# Mutating a minibinder against precorrin-2 dehydrogenase

The target was precorrin-2 dehydrogenase from Pseudomonadota, possibly a single domain of it: MIPIALDPQFARIAVAGNGALALRRLRALRAAGATEALLFSDSPIPELLAEAGLYRLPEMPNDADLGHLHALWIVDVAQDVAEDIAARARALRVLVNVEDQPSLCDFHSVAEVRRGDLLLTISTGGSAPGLAGSIRRNLEYCFTPDWADRVHEIATLRAGWRAEGLGMAEAAKRIDTLVAERCWLSCRKPE

The starting binder had 65 residues: MEEELEKLIEKISDEEERERIKQLLKKYREKKKKGGKGNKPRLKNLAFILFLVIRYVVKSEEEKQ

The site on the target took in a loop around Gln9 and Phe10, nearby Glu36, strands bearing Arg12, Leu38 and Phe40, a loop from Leu54 to Glu59, and helical Asp65 and His68.

Every structure and verdict here was computed, and no affinity was measured. Each round was compared with the template, the best design so far.

## R42L, F48T and R55Y

We began on the binder's third helix, replacing Arg42, Phe48 and Arg55. The starting design had no reliable pose from which to read their contacts.

With these mutations, the binder was predicted to hold the target more firmly, and it became the template. Binder Tyr55 lay against target Leu57, Pro58 and Asp65, Thr48 met target Tyr55, and Leu42 made no lasting contact. A ring plausibly suited the leucine and proline better than arginine had, though the credit belongs to all three mutations.

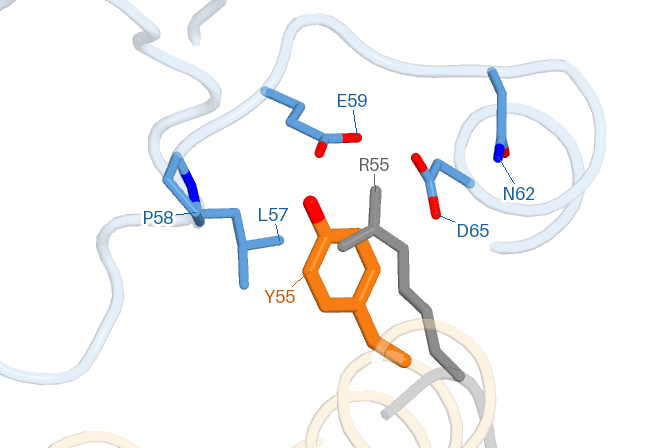
R55Y near target Leu57, Pro58 and Asp65, with the old side chain gray, the new one orange and target residues blue. In every panel, a dashed line is a polar contact in that particular model; the text counts only contacts that most of the models share.

## A47S

Binder Ala47, on the same helix, only grazed target His68.

A47S was probably indistinguishable from the template in predicted binding, and was left behind. Serine brushed target Arg12 and His68, its hydroxyl apparently finding nothing useful to do.

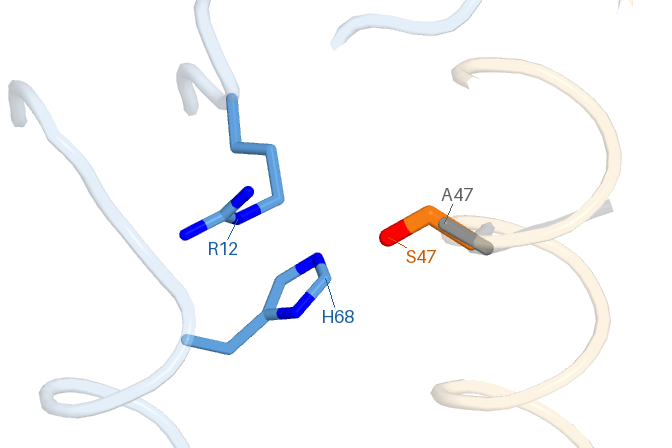
A47S beside target Arg12 and His68.

## K40I and N45G

On the third helix, Lys40 skimmed target Gln9, while Asn45 hydrogen-bonded to target Glu36.

The computed call on this pair was neutral, so the template stayed. Ile40 rested on target Phe10, but Gly45 had no side chain to keep the hydrogen bond. A nonpolar gain may have offset a polar loss.

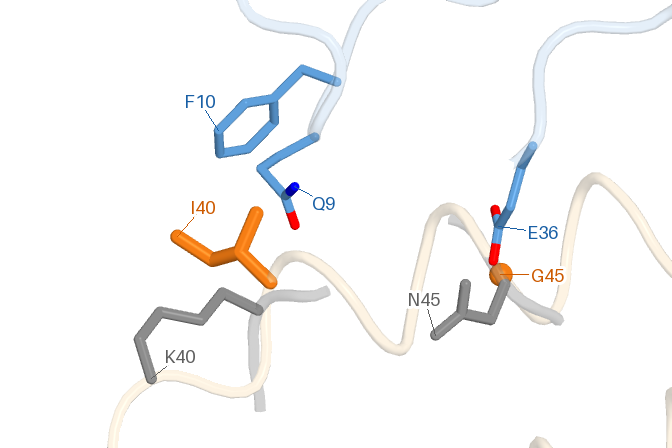
K40I and N45G with target Gln9, Phe10 and Glu36.

## L24F, K44D and L52F

Leu24, on the binder's second helix, leaned on target Leu54 and Tyr55. Lys44 hydrogen-bonded to the backbone of target Pro8 and lay along Gln9, Phe10 and Arg12. Binder Leu52 touched target Leu57.

This binder was predicted to stick far worse than the template, with no dependable pose. K44D was a reasonable suspect, since a short acid cannot donate lysine's hydrogen bond and might repel target Glu36, but it was not tested alone.

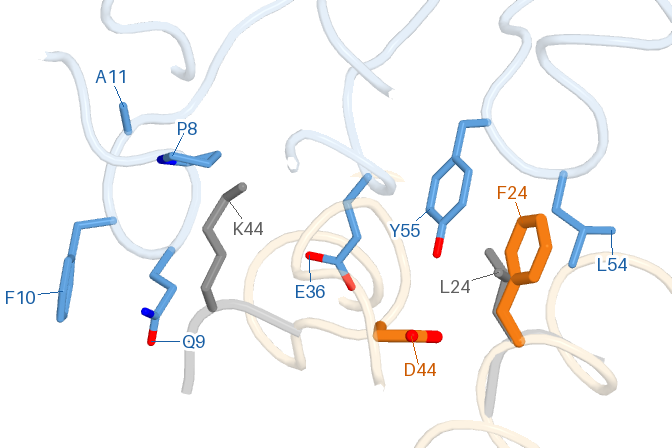
K44D and L24F, laid onto the template's pose, near target Pro8, Gln9, Glu36, Leu54 and Tyr55.

## R20M, F51Y and K59M

Arg20, on the second helix, touched target Leu54 and hydrogen-bonded to the backbone there and at Arg56. On the third, Phe51 nestled among target Leu38, Phe40, Leu57, Asp65 and His68, while Lys59 grazed target Pro58 and Glu59.

These mutations produced much weaker predicted binding and no settled pose. Methionine could not supply arginine's hydrogen bonds, and tyrosine may have pushed a hydroxyl into a snug pocket.

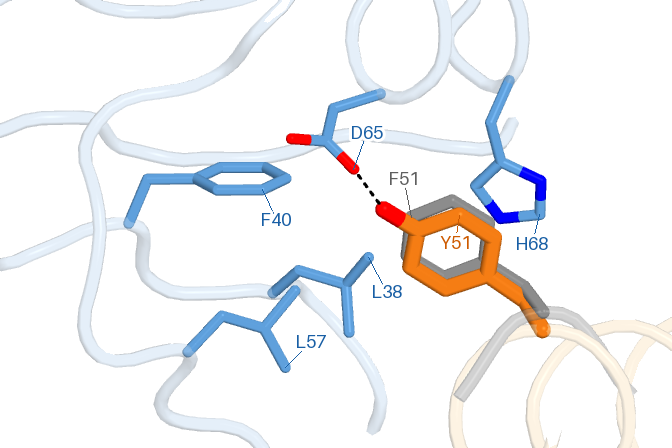
F51Y among target Leu38, Phe40, Leu57, Asp65 and His68.

## R20W, K40I and F51L

This round again changed the backbone-bonding Arg20, the peripheral Lys40 and the pocket-filling Phe51.

The modelled binder held the target far less firmly and lacked a convincing pose. K40I had been tolerated earlier, so suspicion fell on the bulky tryptophan, the smaller leucine, or both.

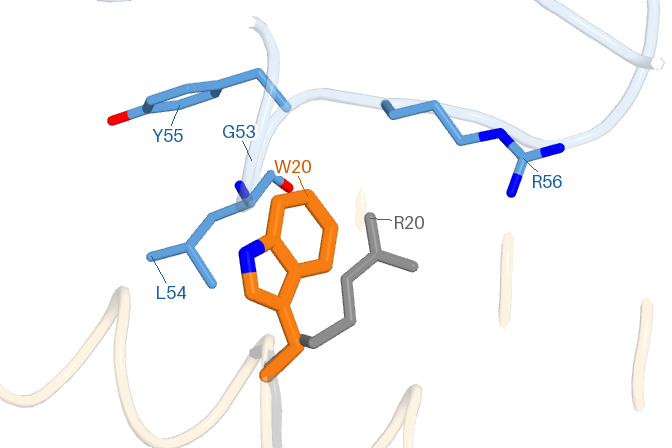
R20W, laid onto the template's pose, beside target Leu54, Tyr55 and Arg56.

## Q23V, L52F and Y56A

Gln23, on the second helix, rested on target Leu54. Binder Leu52 touched target Leu57, and binder Tyr56 covered Leu57 and Pro58.

Predicted binding was probably no different from the template's, which we kept. Val23 still met target Leu54, and Phe52 spread across target Leu38, Tyr55 and Leu57. Binder Tyr55 gained a hydrogen bond to target Glu59, but Ala56 lost touch and Leu24 left target Leu54. Gains and losses may have cancelled.

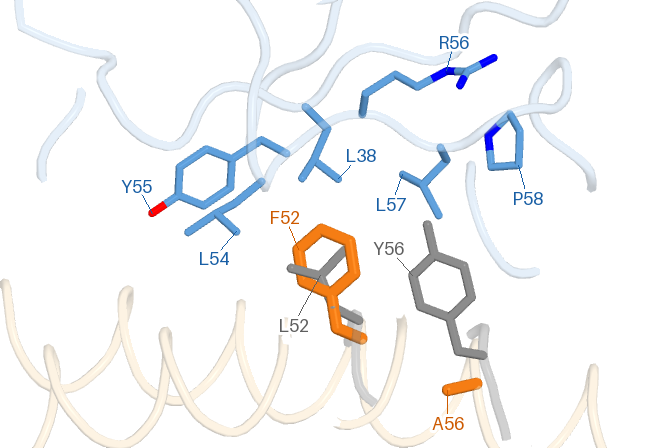
L52F and Y56A near target Leu38, Tyr55, Leu57 and Pro58.

## P41M, F51L and L52F

Binder Pro41, which just reached target Gln9, changed along with Phe51 in the pocket and Leu52 next to it.

The computed verdict was neutral, and the template stood. Leu51 lost target Leu38 and Phe40, but Phe52 picked up Leu38, Met41 settled on target Gln9 and Phe10, and binder Lys31 formed a salt bridge with target Glu36. Leucine could therefore serve at position 51, perhaps because other contacts compensated.

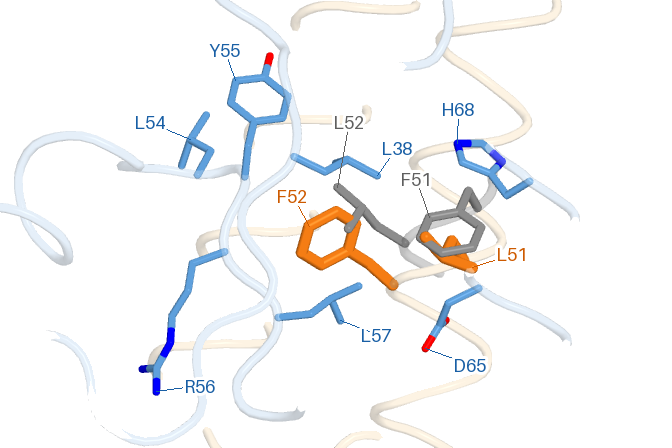
F51L and L52F near target Leu38, Tyr55, Leu57, Asp65 and His68.

## F51R and L52M

Next came the same neighbors, Phe51 in its pocket and Leu52 on target Leu57.

This binder was expected to stick far worse than the template, and no clear pose emerged. Burying arginine's charge against target Leu38 and Phe40 seemed a likelier cause than the conservative methionine.

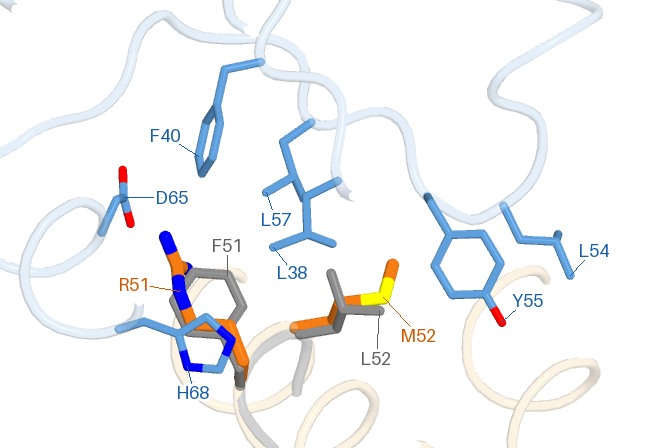
F51R and L52M, laid onto the template's pose, near target Leu38, Phe40, Leu57 and Asp65.

## F51A and Y55I

Here Phe51 changed together with binder Tyr55, which sat one helical turn away against target Leu57, Pro58 and Asp65.

The pair produced much weaker modelled binding, without a reliable pose. Alanine presumably left the pocket empty, while isoleucine lacked tyrosine's reach.

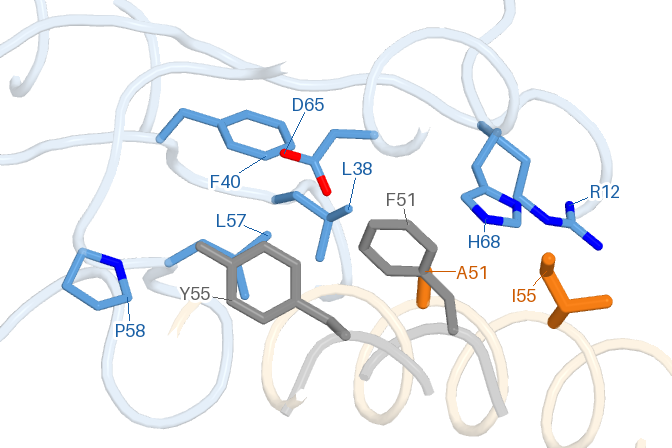
F51A and Y55I near target Leu38, Phe40, Leu57, Pro58 and Asp65.

## Y55L

Binder Tyr55, on that same patch, was then replaced by itself.

With Y55L, the binder was predicted to hold the target far less firmly, and its pose became uncertain. Hydrophobicity alone was evidently insufficient: the flat ring, the hydroxyl, or both probably mattered.

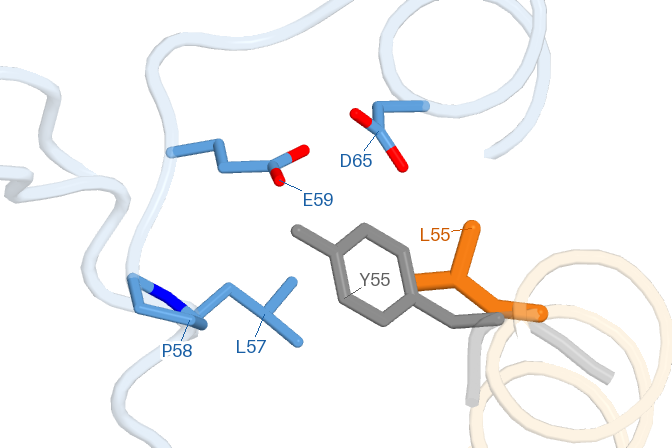
Y55L beside target Leu57, Pro58, Glu59 and Asp65.

## I21M

Ile21, on the binder's second helix, had no consistent contact with the target.

I21M was probably tighter than the template, by prediction, and was carried forward. Methionine only brushed target Leu54, but binder Lys31 gained a salt bridge to target Glu36, and Leu52 reached target Leu38. The benefit may have been indirect, through a small shift in how the helices sat.

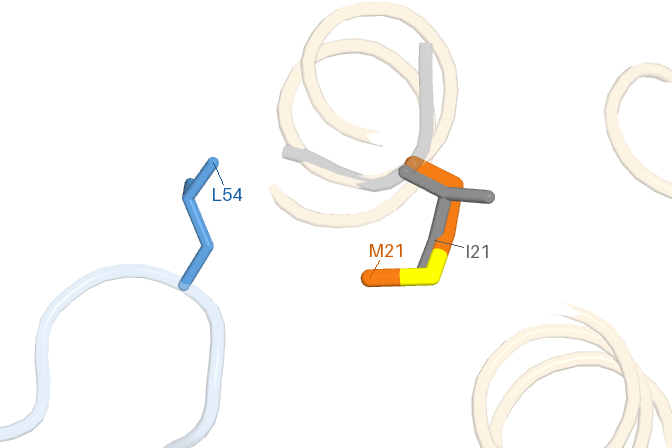
I21M beside target Leu54.

## K27F, K44N and F51L

Lys27, on the second helix, grazed target Leu54. Lys44 by now had a salt bridge to target Glu36 alongside its loop contacts, and Phe51 still filled the pocket.

The computed call was strongly unfavorable, with no trustworthy pose. Asparagine lacked lysine's length and charge, and Leu51 had neither Phe52 nor Met41 to help it. The separate effects were unresolved.

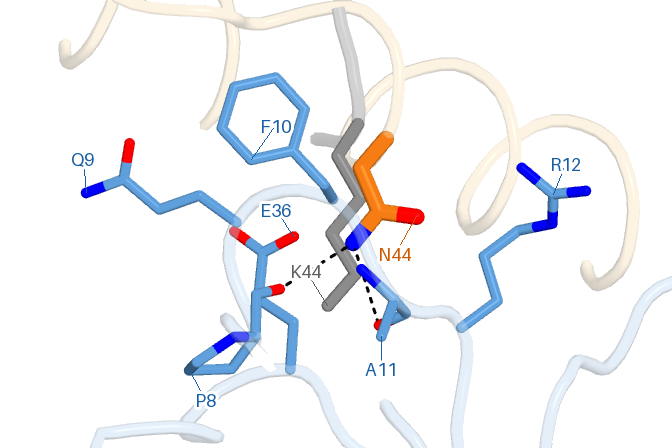
K44N near target Pro8, Gln9, Phe10, Arg12 and Glu36.

## Q23F, K44W and K59Y

Aromatic residues replaced Gln23 on target Leu54, Lys44 between the target's Pro8 loop and Glu36, and Lys59 at the edge of target Pro58.

This binder was predicted to stick far worse than the template and found no stable pose. Like aspartate and asparagine, tryptophan removed the positive charge at position 44, a plausible common cause, although other mutations always came along.

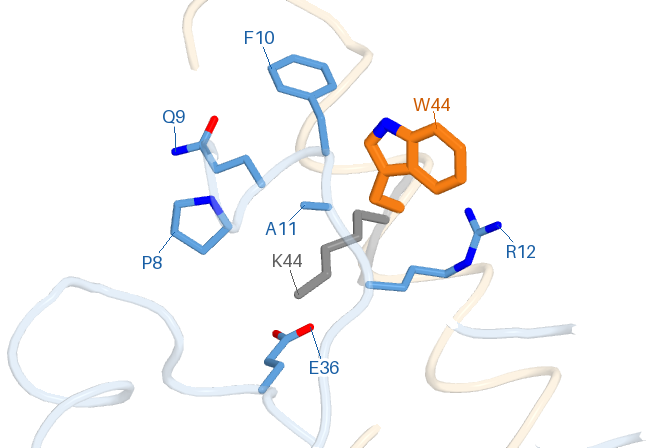
K44W near target Pro8, Gln9, Phe10, Arg12 and Glu36.

## P41G and N45S

In the current template, binder Pro41 made no regular contact, and Asn45 both touched and hydrogen-bonded to target Glu36.

Together these mutations produced tighter predicted binding, giving a new template. Ser45 kept the hydrogen bond and Gly41 skimmed target Gln9, while binder Lys31 lost its salt bridge. The contacts did not explain the gain; removing proline may have let the start of the helix adjust.

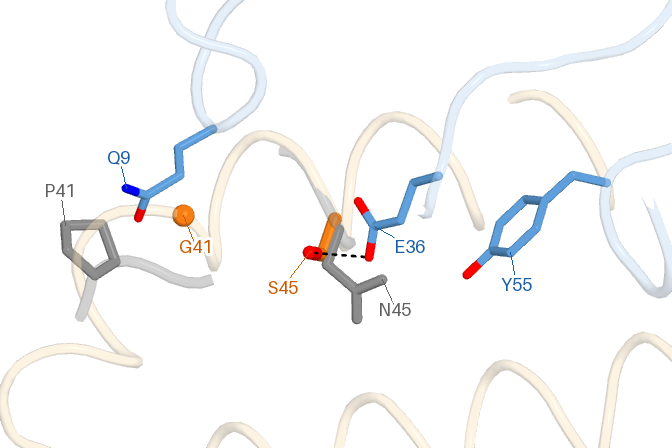
N45S and P41G with target Gln9, Glu36 and Tyr55.

## K59R

Binder Lys59, toward the end of the third helix, made only glancing contact with target Pro58.

With K59R, the modelled binder held the target about as firmly, so lysine stayed. Arginine formed a salt bridge with target Glu59, but such pairs at an interface's edge compete with water and often add little.

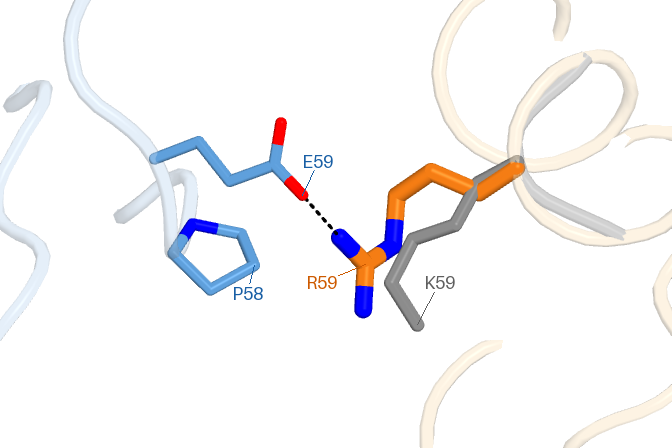
K59R beside target Pro58 and Glu59.

## What the target wants

The best design carried I21M, P41G, R42L, N45S, F48T and R55Y. It had a confidently modelled interface and far better predicted binding than the start: MEEELEKLIEKISDEEERERMKQLLKKYREKKKKGGKGNKGLLKSLATILFLVIYYVVKSEEEKQ

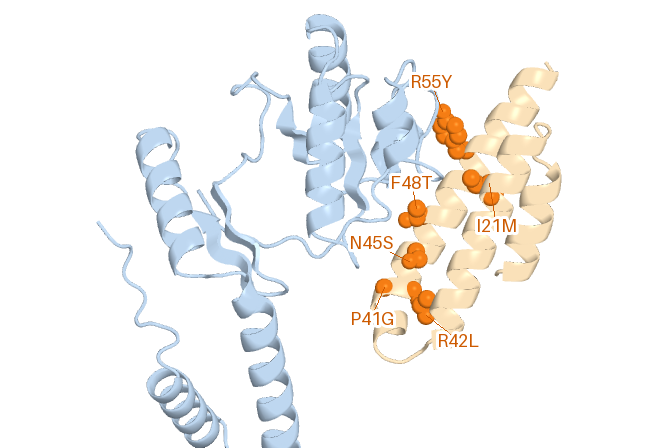
The final complex, with the target pale blue, the binder pale orange and side chains that differ from the start as orange spheres.

The predictions favor a third helix that presents Phe51 to the target's Leu38, Phe40 and Leu57 pocket, and Tyr55 to target Leu57, Pro58 and Asp65. Leucine or phenylalanine suits binder position 52, with a small Thr48 against target Tyr55.

Toward the helix's start, they favor a long, positive Lys44 linking the target's Pro8 backbone and Glu36, with Gly41 nearby and Ser45 donating another hydrogen bond to that glutamate. On the second helix, Arg20, Gln23 and Leu24 cover target Leu54, supported by a flexible Met21.

They argue most directly against an aliphatic replacement for binder Tyr55. With less certainty, since those mutations came in groups, they also discourage replacing Lys44 or Arg20, making position 51 polar, or shrinking it without compensation. Extra polar contacts at the rim brought no predicted gain.